Target, a phospholipase A2-like domain-containing protein: MFEWFINTMRKHKYLGVGNDLYCGEPIDEDDKIAFYHDLDYTLADSYDDILLADKVAIQRFFNLKTLHGYIAGSLLQLKHLAEINIGRVLYPNINKYTKSEKNAAKILQILYTYYDENINKPQVMSFEEFVCTDIAKNLIKDVSE

Starting design, an 85-residue minibinder: SARLIAQVRQILRNLIRALRALAGDDEDEDEDEDEDDDEGLSPDIREIIRAIRRIQRLFVDAGGLNQADFVRELRKLFRVIRKFN

The two are predicted to dock like this:
């Protein structure tokens, strides 16, 4: 259980393994928060964006009221407290992502947000099926490559 | 500041407690932070707890907290967590 949590949160992050922005649907609410957080990191244009992404994730993790959420939120809170004290961000390096990776993260953010709100409660189709629909194509028609 | 240091120390204590509970040790919530209590834990969880304890030791040493030491040990903690990705 805990090792799966660590792998989901750290080892199988959608943003840290080459061009693998998507590693399957998030399996629970903890995994969803981590997924959105990874996208926020990829899309960040400044280190203030990183600080905001962390604040949002910390709040969401603590609001779950679960042991996994508490551990994840507490780790990010340690990161945040250190960073505001030293005046710089410990990780990630926002310059490591290409424009193509940022565009892919933007597409994932738009599509998964719509999917999670409209298609996944209850699940009518998989996310992989959804991205092939005309609705999905229309949602991202203005995103440049 | 003294308030920031108190917050960090509380988070570290609570984090060790939560990690032990996740590993199935929640019946011993009142136990001391004795290193012998770690032997029933997986090697991965033990490594994370050891990294947290290295940070805790920075607050016990006299002469106040060295910020560079805190950042260095905190980076080691996050590196340990990322190894299990």
């Amino acid at each position: 259980m805990f090792e799966w949590f660590i792998n989901t949160m750290r080892k199988h992050k959608y943003l840290g393994v080459g061009n693998d922005l998507y590693c399957g649907e998030p399996i629970d609410e903890d995994d969803k928060i981590a997924f959105y957080h990874d996208l926020d990191y990829t899309l960040a244009d400044s280190y203030d964006d990183i600080l905001l992404a962390d604040k949002v994730a910390i709040q969401r993790f603590f609001n779950l009221k679960t042991l996994h959420g508490y551990i994840a939120g507490s780790l990010l809170q340690l990161k945040h407290l250190a960073e505001i004290n030293i005046g710089r961000v410990l990780y990630p390096n926002i310059n490591k992502y290409t424009k193509s990776e940022k565009n892919a993260a933007k597409i994932l953010q738009i599509l998964y947000t719509y999917y999670d709100e409209n298609i996944n409660k209850p699940q009518v189709m998989s996310f992989e099926e959804f991205v092939c629909t005309d609705i999905a194509k229309n949602l991202i028609k203005d995103v440049s490559e | 500041s003294a308030r920031l240091i108190a917050q960090v120390r509380q988070i570290l204590r609570n984090l060790i407690r939560a990690l032990r509970a996740l590993a199935g040790d929640d019946e011993d919530e009142d136990e001391d932070e004795d290193e012998d209590d770690d032997e029933g834990l997986s090697p991965d969880i033990r490594e994370i707890i050891r990294a947290i304890r290295r940070i805790q030791r920075l607050f016990v040493d006299a002469g106040g907290l060295n910020q560079a030491d805190f950042v260095r040990e905190l980076r080691k903690l996050f590196r340990v967590i990322r190894k299990f990705n």

The site is a largely hydrophobic, helical stretch of the target from Leu67 to Ile86, together with loop residues Arg88, Leu90 and Tyr91. The binder meets it with helices 1 and 4. All structures and effects described here are predictions from a structural model, and none is verified by experiment.

Each variant is made from, and compared with, the best design so far, called the reference.

## Variant 1: A21I and L77R

Binder Ala21 (helix 1) grazes target Leu67, and binder Leu77 (helix 4) grazes target Leu75 and Leu78. Evaluate A21I with L77R: better binder, worse binder, or equivalent?

Result: A far worse binder is predicted. The model finds no reliable bound arrangement. A charge beside two leucines is plausibly costly, though either mutation could be responsible.

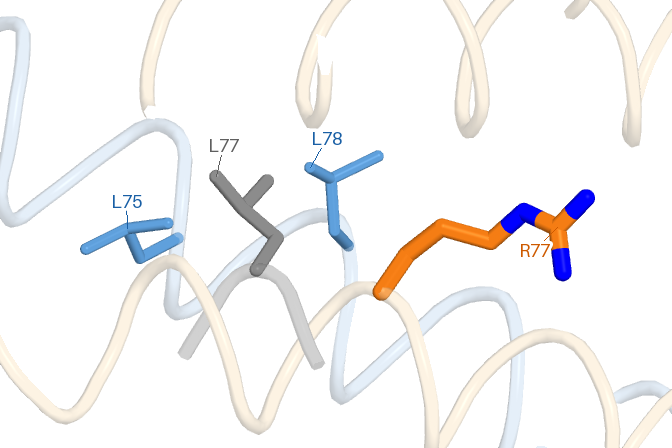
L77R beside target Leu75 and Leu78, with the old side chain gray, the new one orange and target residues blue. The close-ups each come from a single predicted structure, whose polar contacts are dashed; a bond that most other predictions lack is treated as absent in the text.

## Variant 2: Q7M and L22Q

On binder helix 1, Gln7 brushes target Leu81, while Leu22 nestles against target Phe2, Leu67, His68 and Ile71. Do Q7M and L22Q reduce binding?

Result: Yes, predicted binding drops sharply. The binder cannot be placed with confidence, perhaps because polar glutamine suits Leu22's oily surroundings poorly.

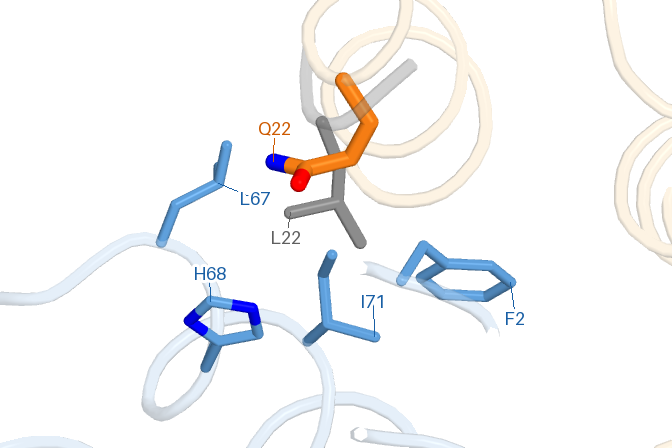
L22Q with target Phe2, Leu67, His68 and Ile71.

## Variant 3: R75W and N85R

Binder Arg75 (helix 4) touches target Leu90 and lies near the similarly charged target Arg88. Binder loop residue Asn85 skims target Met9 and Arg10. Are R75W and N85R likely to reinforce the interaction?

Result: No, it is likely left as is. Trp75 lies against target Leu90 and Tyr91, and Arg85 grazes target Ala34. Removing the like charge brings no net gain in this pairing.

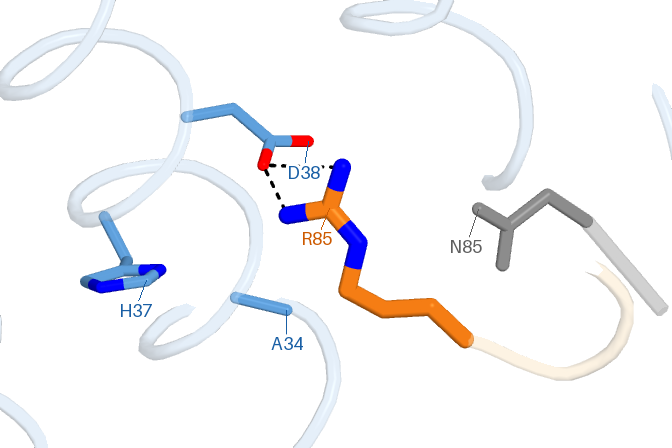
N85R near target Ala34, His37 and Asp38.

## Variant 4: R75A and F78S

One turn from binder Arg75 and its contact with target Leu90, binder Phe78 presses on target Leu75, Lys79 and Tyr91. Evaluate R75A with F78S: better, worse, or equivalent?

Result: Far worse, by prediction. No dependable complex emerges. Losing the aromatic ring is a likely cause, although both side chains shrink at once.

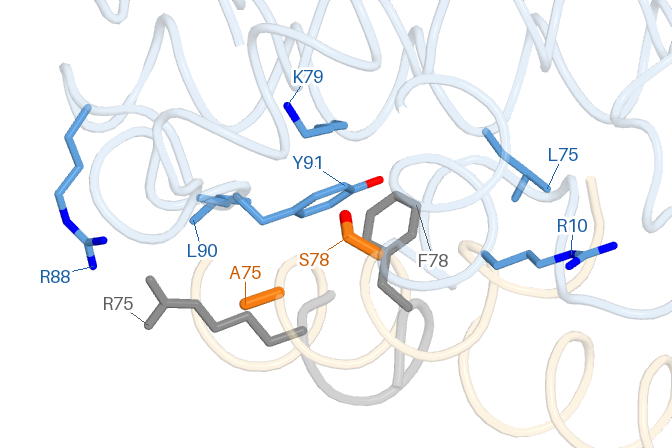
F78S and R75A with target Leu75, Lys79, Arg88, Leu90 and Tyr91.

## Variant 5: A21V

Binder Ala21 only just reaches target Leu67. Does A21V reduce binding?

Result: No, predicted binding holds. Val21 makes fuller contact with target Leu67, without benefit. Tolerance of a branched residue here suggests that L77R was the larger problem in variant 1.

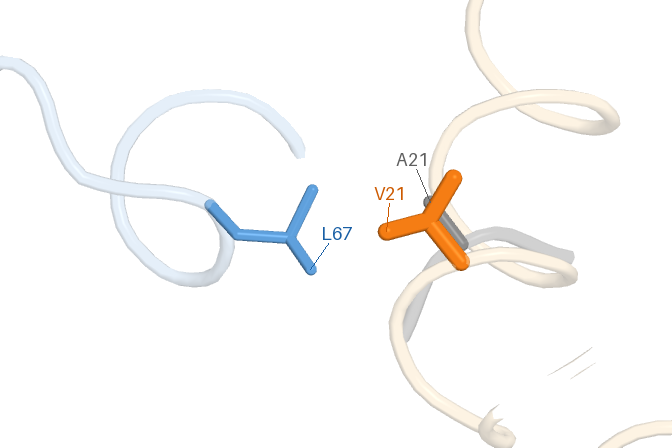
A21V beside target Leu67.

## Variant 6: I81A

Binder Ile81 (helix 4) rests on target Leu75. Is the interaction likely to be reinforced by I81A?

Result: Yes, likely reinforced, and I81A enters the reference. Ala81 keeps the contact while the binder shifts, bringing its Leu77 onto target Leu75 and its Phe84 onto target His68 and Ile71. The smaller side chain seems to let helix 4 settle against the target.

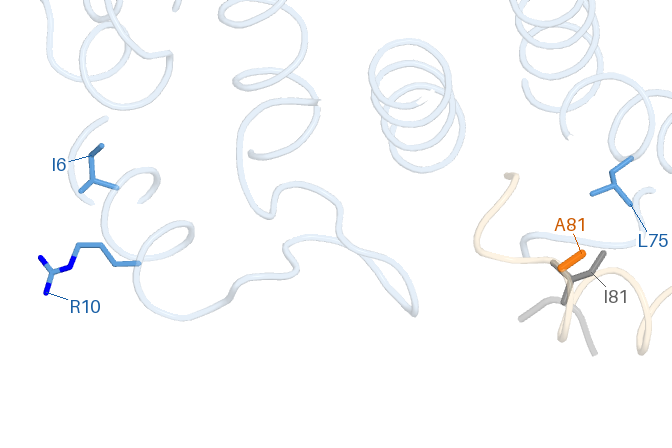
I81A with target Ile6, Arg10 and Leu75.

## Variant 7: L74V

Binder Leu74 (helix 4) sits against target Leu78. Evaluate L74V: better, worse, or equivalent?

Result: A far worse binder in the model. Val74 merely skims target Ala82 and Leu90, and binder Ala81 loses target Leu75, although binder Gln67 gains a hydrogen bond to the backbone of target Asn85. Valine is probably too short to reach target Leu78.

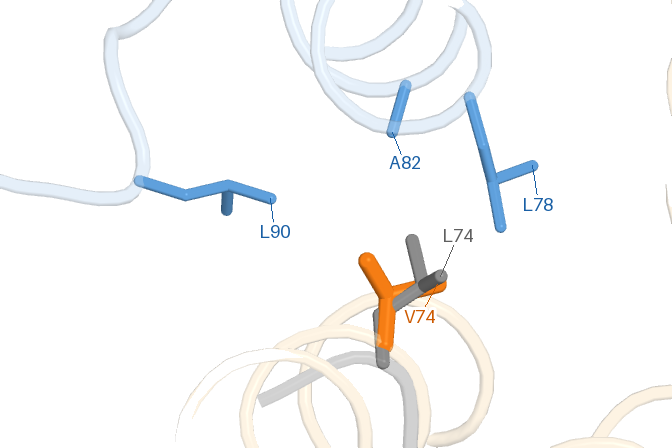
L74V with target Leu78, Ala82 and Leu90.

## Variant 8: F84Q

Binder Phe84 (helix 4) now covers target His68, Ile71, Ala72 and Leu75. Does F84Q reduce binding?

Result: Yes, a large reduction is predicted. The binder's placement becomes uncertain, presumably because an amide cannot replace the ring's broad nonpolar face.

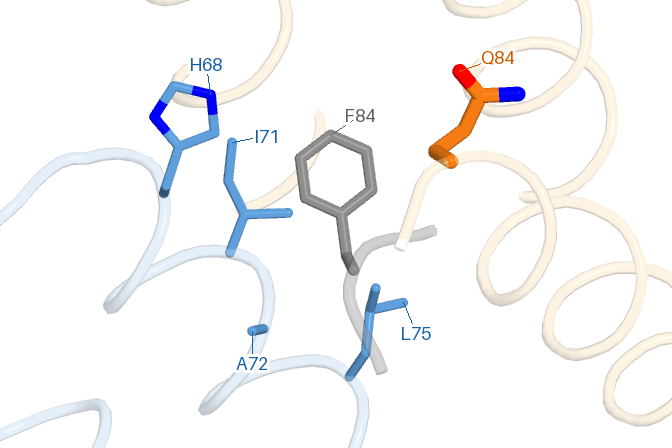
F84Q with target His68, Ile71, Ala72 and Leu75.

## Variant 9: L12F

Binder Leu12 (helix 1) contacts target Leu78. Is L12F likely to reinforce the interaction?

Result: No, it is likely undermined severely. No convincing complex is found. Phenylalanine is still hydrophobic, so its bulk or shape is the probable obstacle.

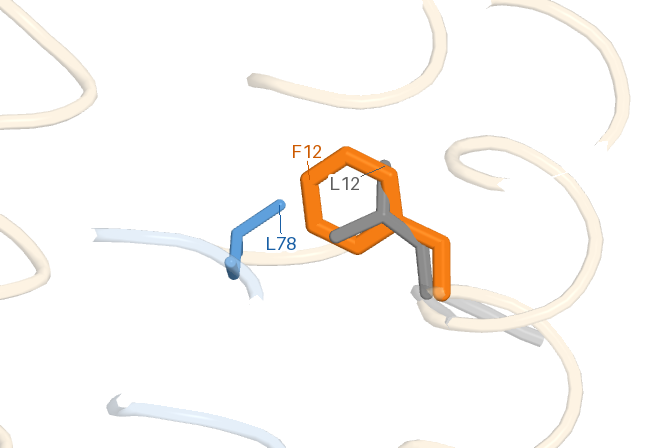
L12F beside target Leu78.

## Variant 10: L4F and R75L

Binder Leu4 (helix 1) touches target Leu81 and Asn85, and binder Arg75 remains near target Arg88. Evaluate L4F with R75L: better, worse, or equivalent?

Result: A better binder is predicted, and both mutations join I81A in the reference. Phe4 keeps the old contacts and adds target Ala82, while binder Leu75 grazes target Leu90 and Tyr91. Binder Gln7 settles onto target Leu81, and binder Ile11 leaves target Gln77. Wider packing, relief of charge repulsion, or both may explain the gain.

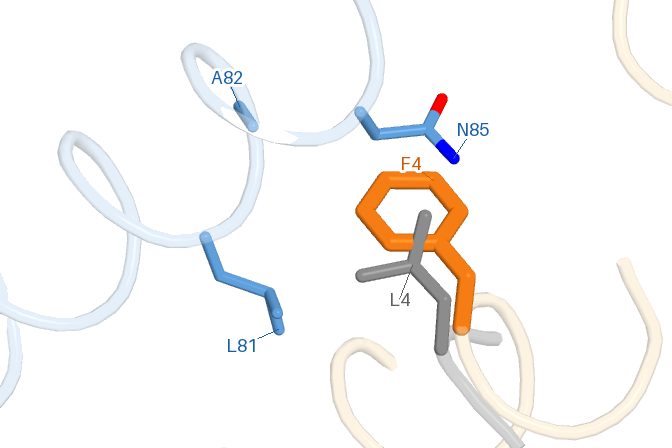
L4F with target Leu81, Ala82 and Asn85.

## Variant 11: N14Y and L77F

Binder Asn14 (helix 1) lies against target Tyr70, and binder Leu77 against target Leu75. Do N14Y and L77F reduce binding?

Result: Yes, modelled binding falls steeply. There is no trustworthy arrangement to inspect, but either new ring might crowd the interface.

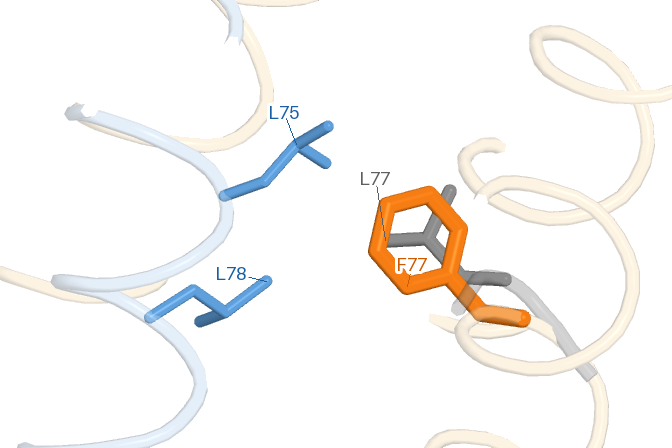
L77F with target Leu75 and Leu78.

## Variant 12: Q7M

Binder Gln7 now rests on target Leu81. Is Q7M alone likely to reinforce the interaction?

Result: No, it is likely unchanged. Met7 keeps that contact, while binder Ile11 trades target Leu78 for Gln77. This points to L22Q as the damaging mutation in variant 2, although the reference has since changed.

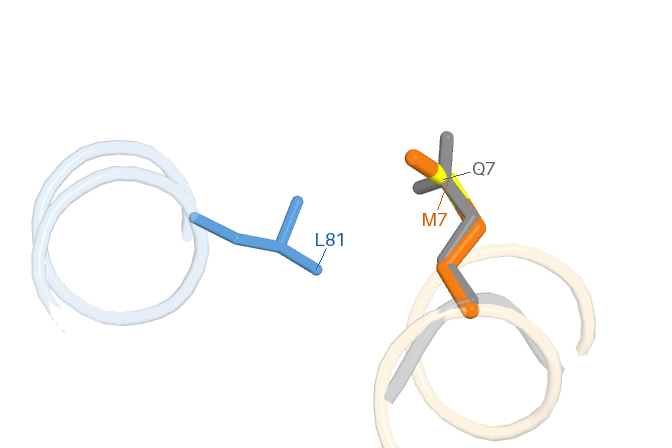
Q7M beside target Leu81.

## Variant 13: F4L and A81L

Binder Phe4 spans target Leu81, Ala82 and Asn85, and binder Ala81 meets target Leu75. Evaluate F4L with A81L: better, worse, or equivalent?

Result: Predicted to be far worse. Leu4 loses target Ala82. The new binder Leu81 still meets target Leu75, but the binder shifts: its Gln7, Val8 and Leu77 lose contacts as its Ile11 and Leu12 gain some. Renewed bulk at binder position 81 may unseat helix 4, with the lost ring possibly contributing.

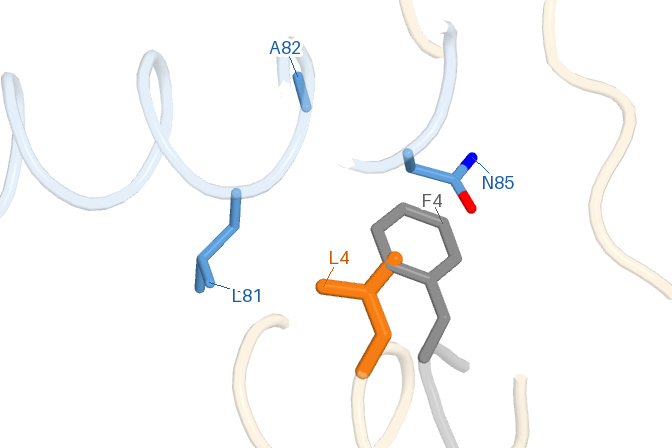
F4L with target Leu81, Ala82 and Asn85.

## Variant 14: R82A

Binder Arg82 (helix 4) has no consistent partner on the target. Does R82A reduce binding?

Result: No, binding is expected to hold. The alanine also lacks a partner, which probably explains the indifference. Binder Asn14 gains a hydrogen bond to target Tyr70 without evident advantage.

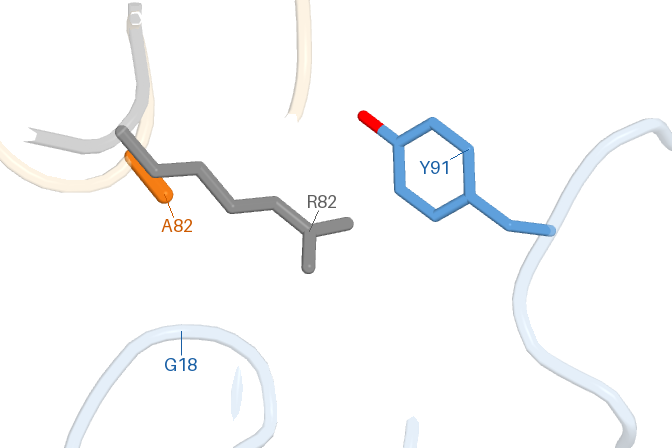
R82A with target Gly18 and Tyr91.

## Variant 15: L19E and F78K

Binder Leu19 (helix 1) touches target Ile71, and binder Phe78 leans on target Lys79 and Tyr91. Are L19E and F78K likely to reinforce the interaction?

Result: No, they likely undermine it greatly. The model cannot settle on a complex. Both put charges into nonpolar contacts, and the new lysine may also repel target Lys79.

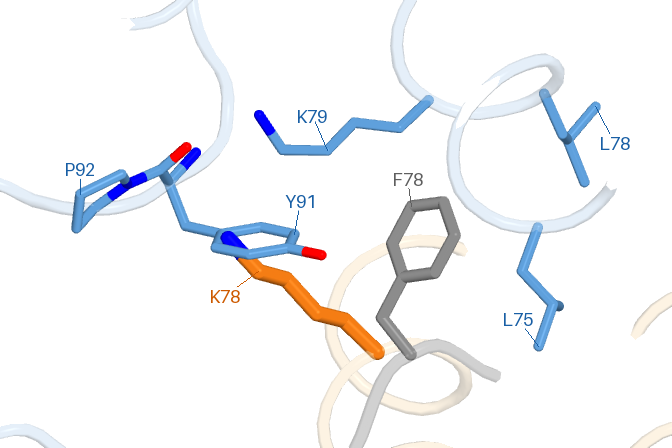
F78K with target Leu75, Leu78, Lys79 and Tyr91.

## Variant 16: F4L and V71S

Binder Phe4 covers target Leu81, Ala82 and Asn85, while binder Val71 (helix 4) fits against target Ile86 and Leu90. Evaluate F4L with V71S: better, worse, or equivalent?

Result: A worse binder is predicted. Leu4 loses target Ala82, Ser71 scarcely reaches valine's partners, and binder Gln7 leaves target Leu81. Contacts gained by binder Ile11, Leu12 and Asn14 apparently cannot offset the thinner packing.

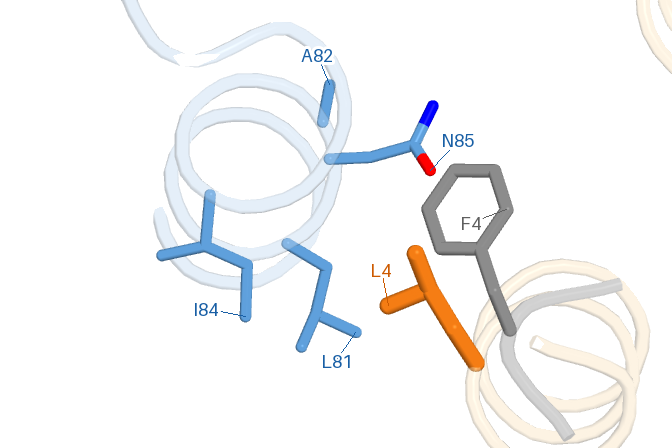
F4L with target Leu81, Ala82, Ile84 and Asn85.

## What this target wants

The best design carries L4F, R75L and I81A, and is predicted to bind far better than the start: SARFIAQVRQILRNLIRALRALAGDDEDEDEDEDEDDDEGLSPDIREIIRAIRRIQRLFVDAGGLNQADFVRELLKLFRVARKFN

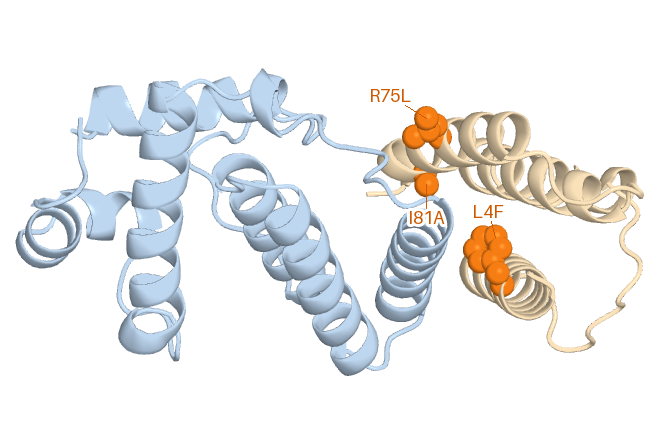
The final complex, with the target pale blue, the binder pale orange and the mutated side chains as orange spheres.

The predictions favor a closely fitted hydrophobic face. On binder helix 1, Val8, Ile11, Leu15, Ala18, Leu19 and Leu22 follow the target from Leu67 to Leu78. On helix 4, Phe70, Val71, Leu74, Leu77, Phe78 and Phe84 complete the surface. Single mutations support leucine at binder positions 12 and 74, a small residue at 81 and an aromatic ring at 84. Phenylalanine at 4 and leucine at 75 are favored as a pair, while positions 7, 21 and 82 tolerate some change.

The predictions argue against placing polar or charged residues in this face, although the evidence at binder positions 19, 22, 71, 77 and 78 comes from paired mutations. They also warn that hydrophobic residues are not interchangeable: avoid extra bulk at 12 or 81, and avoid shortening 74.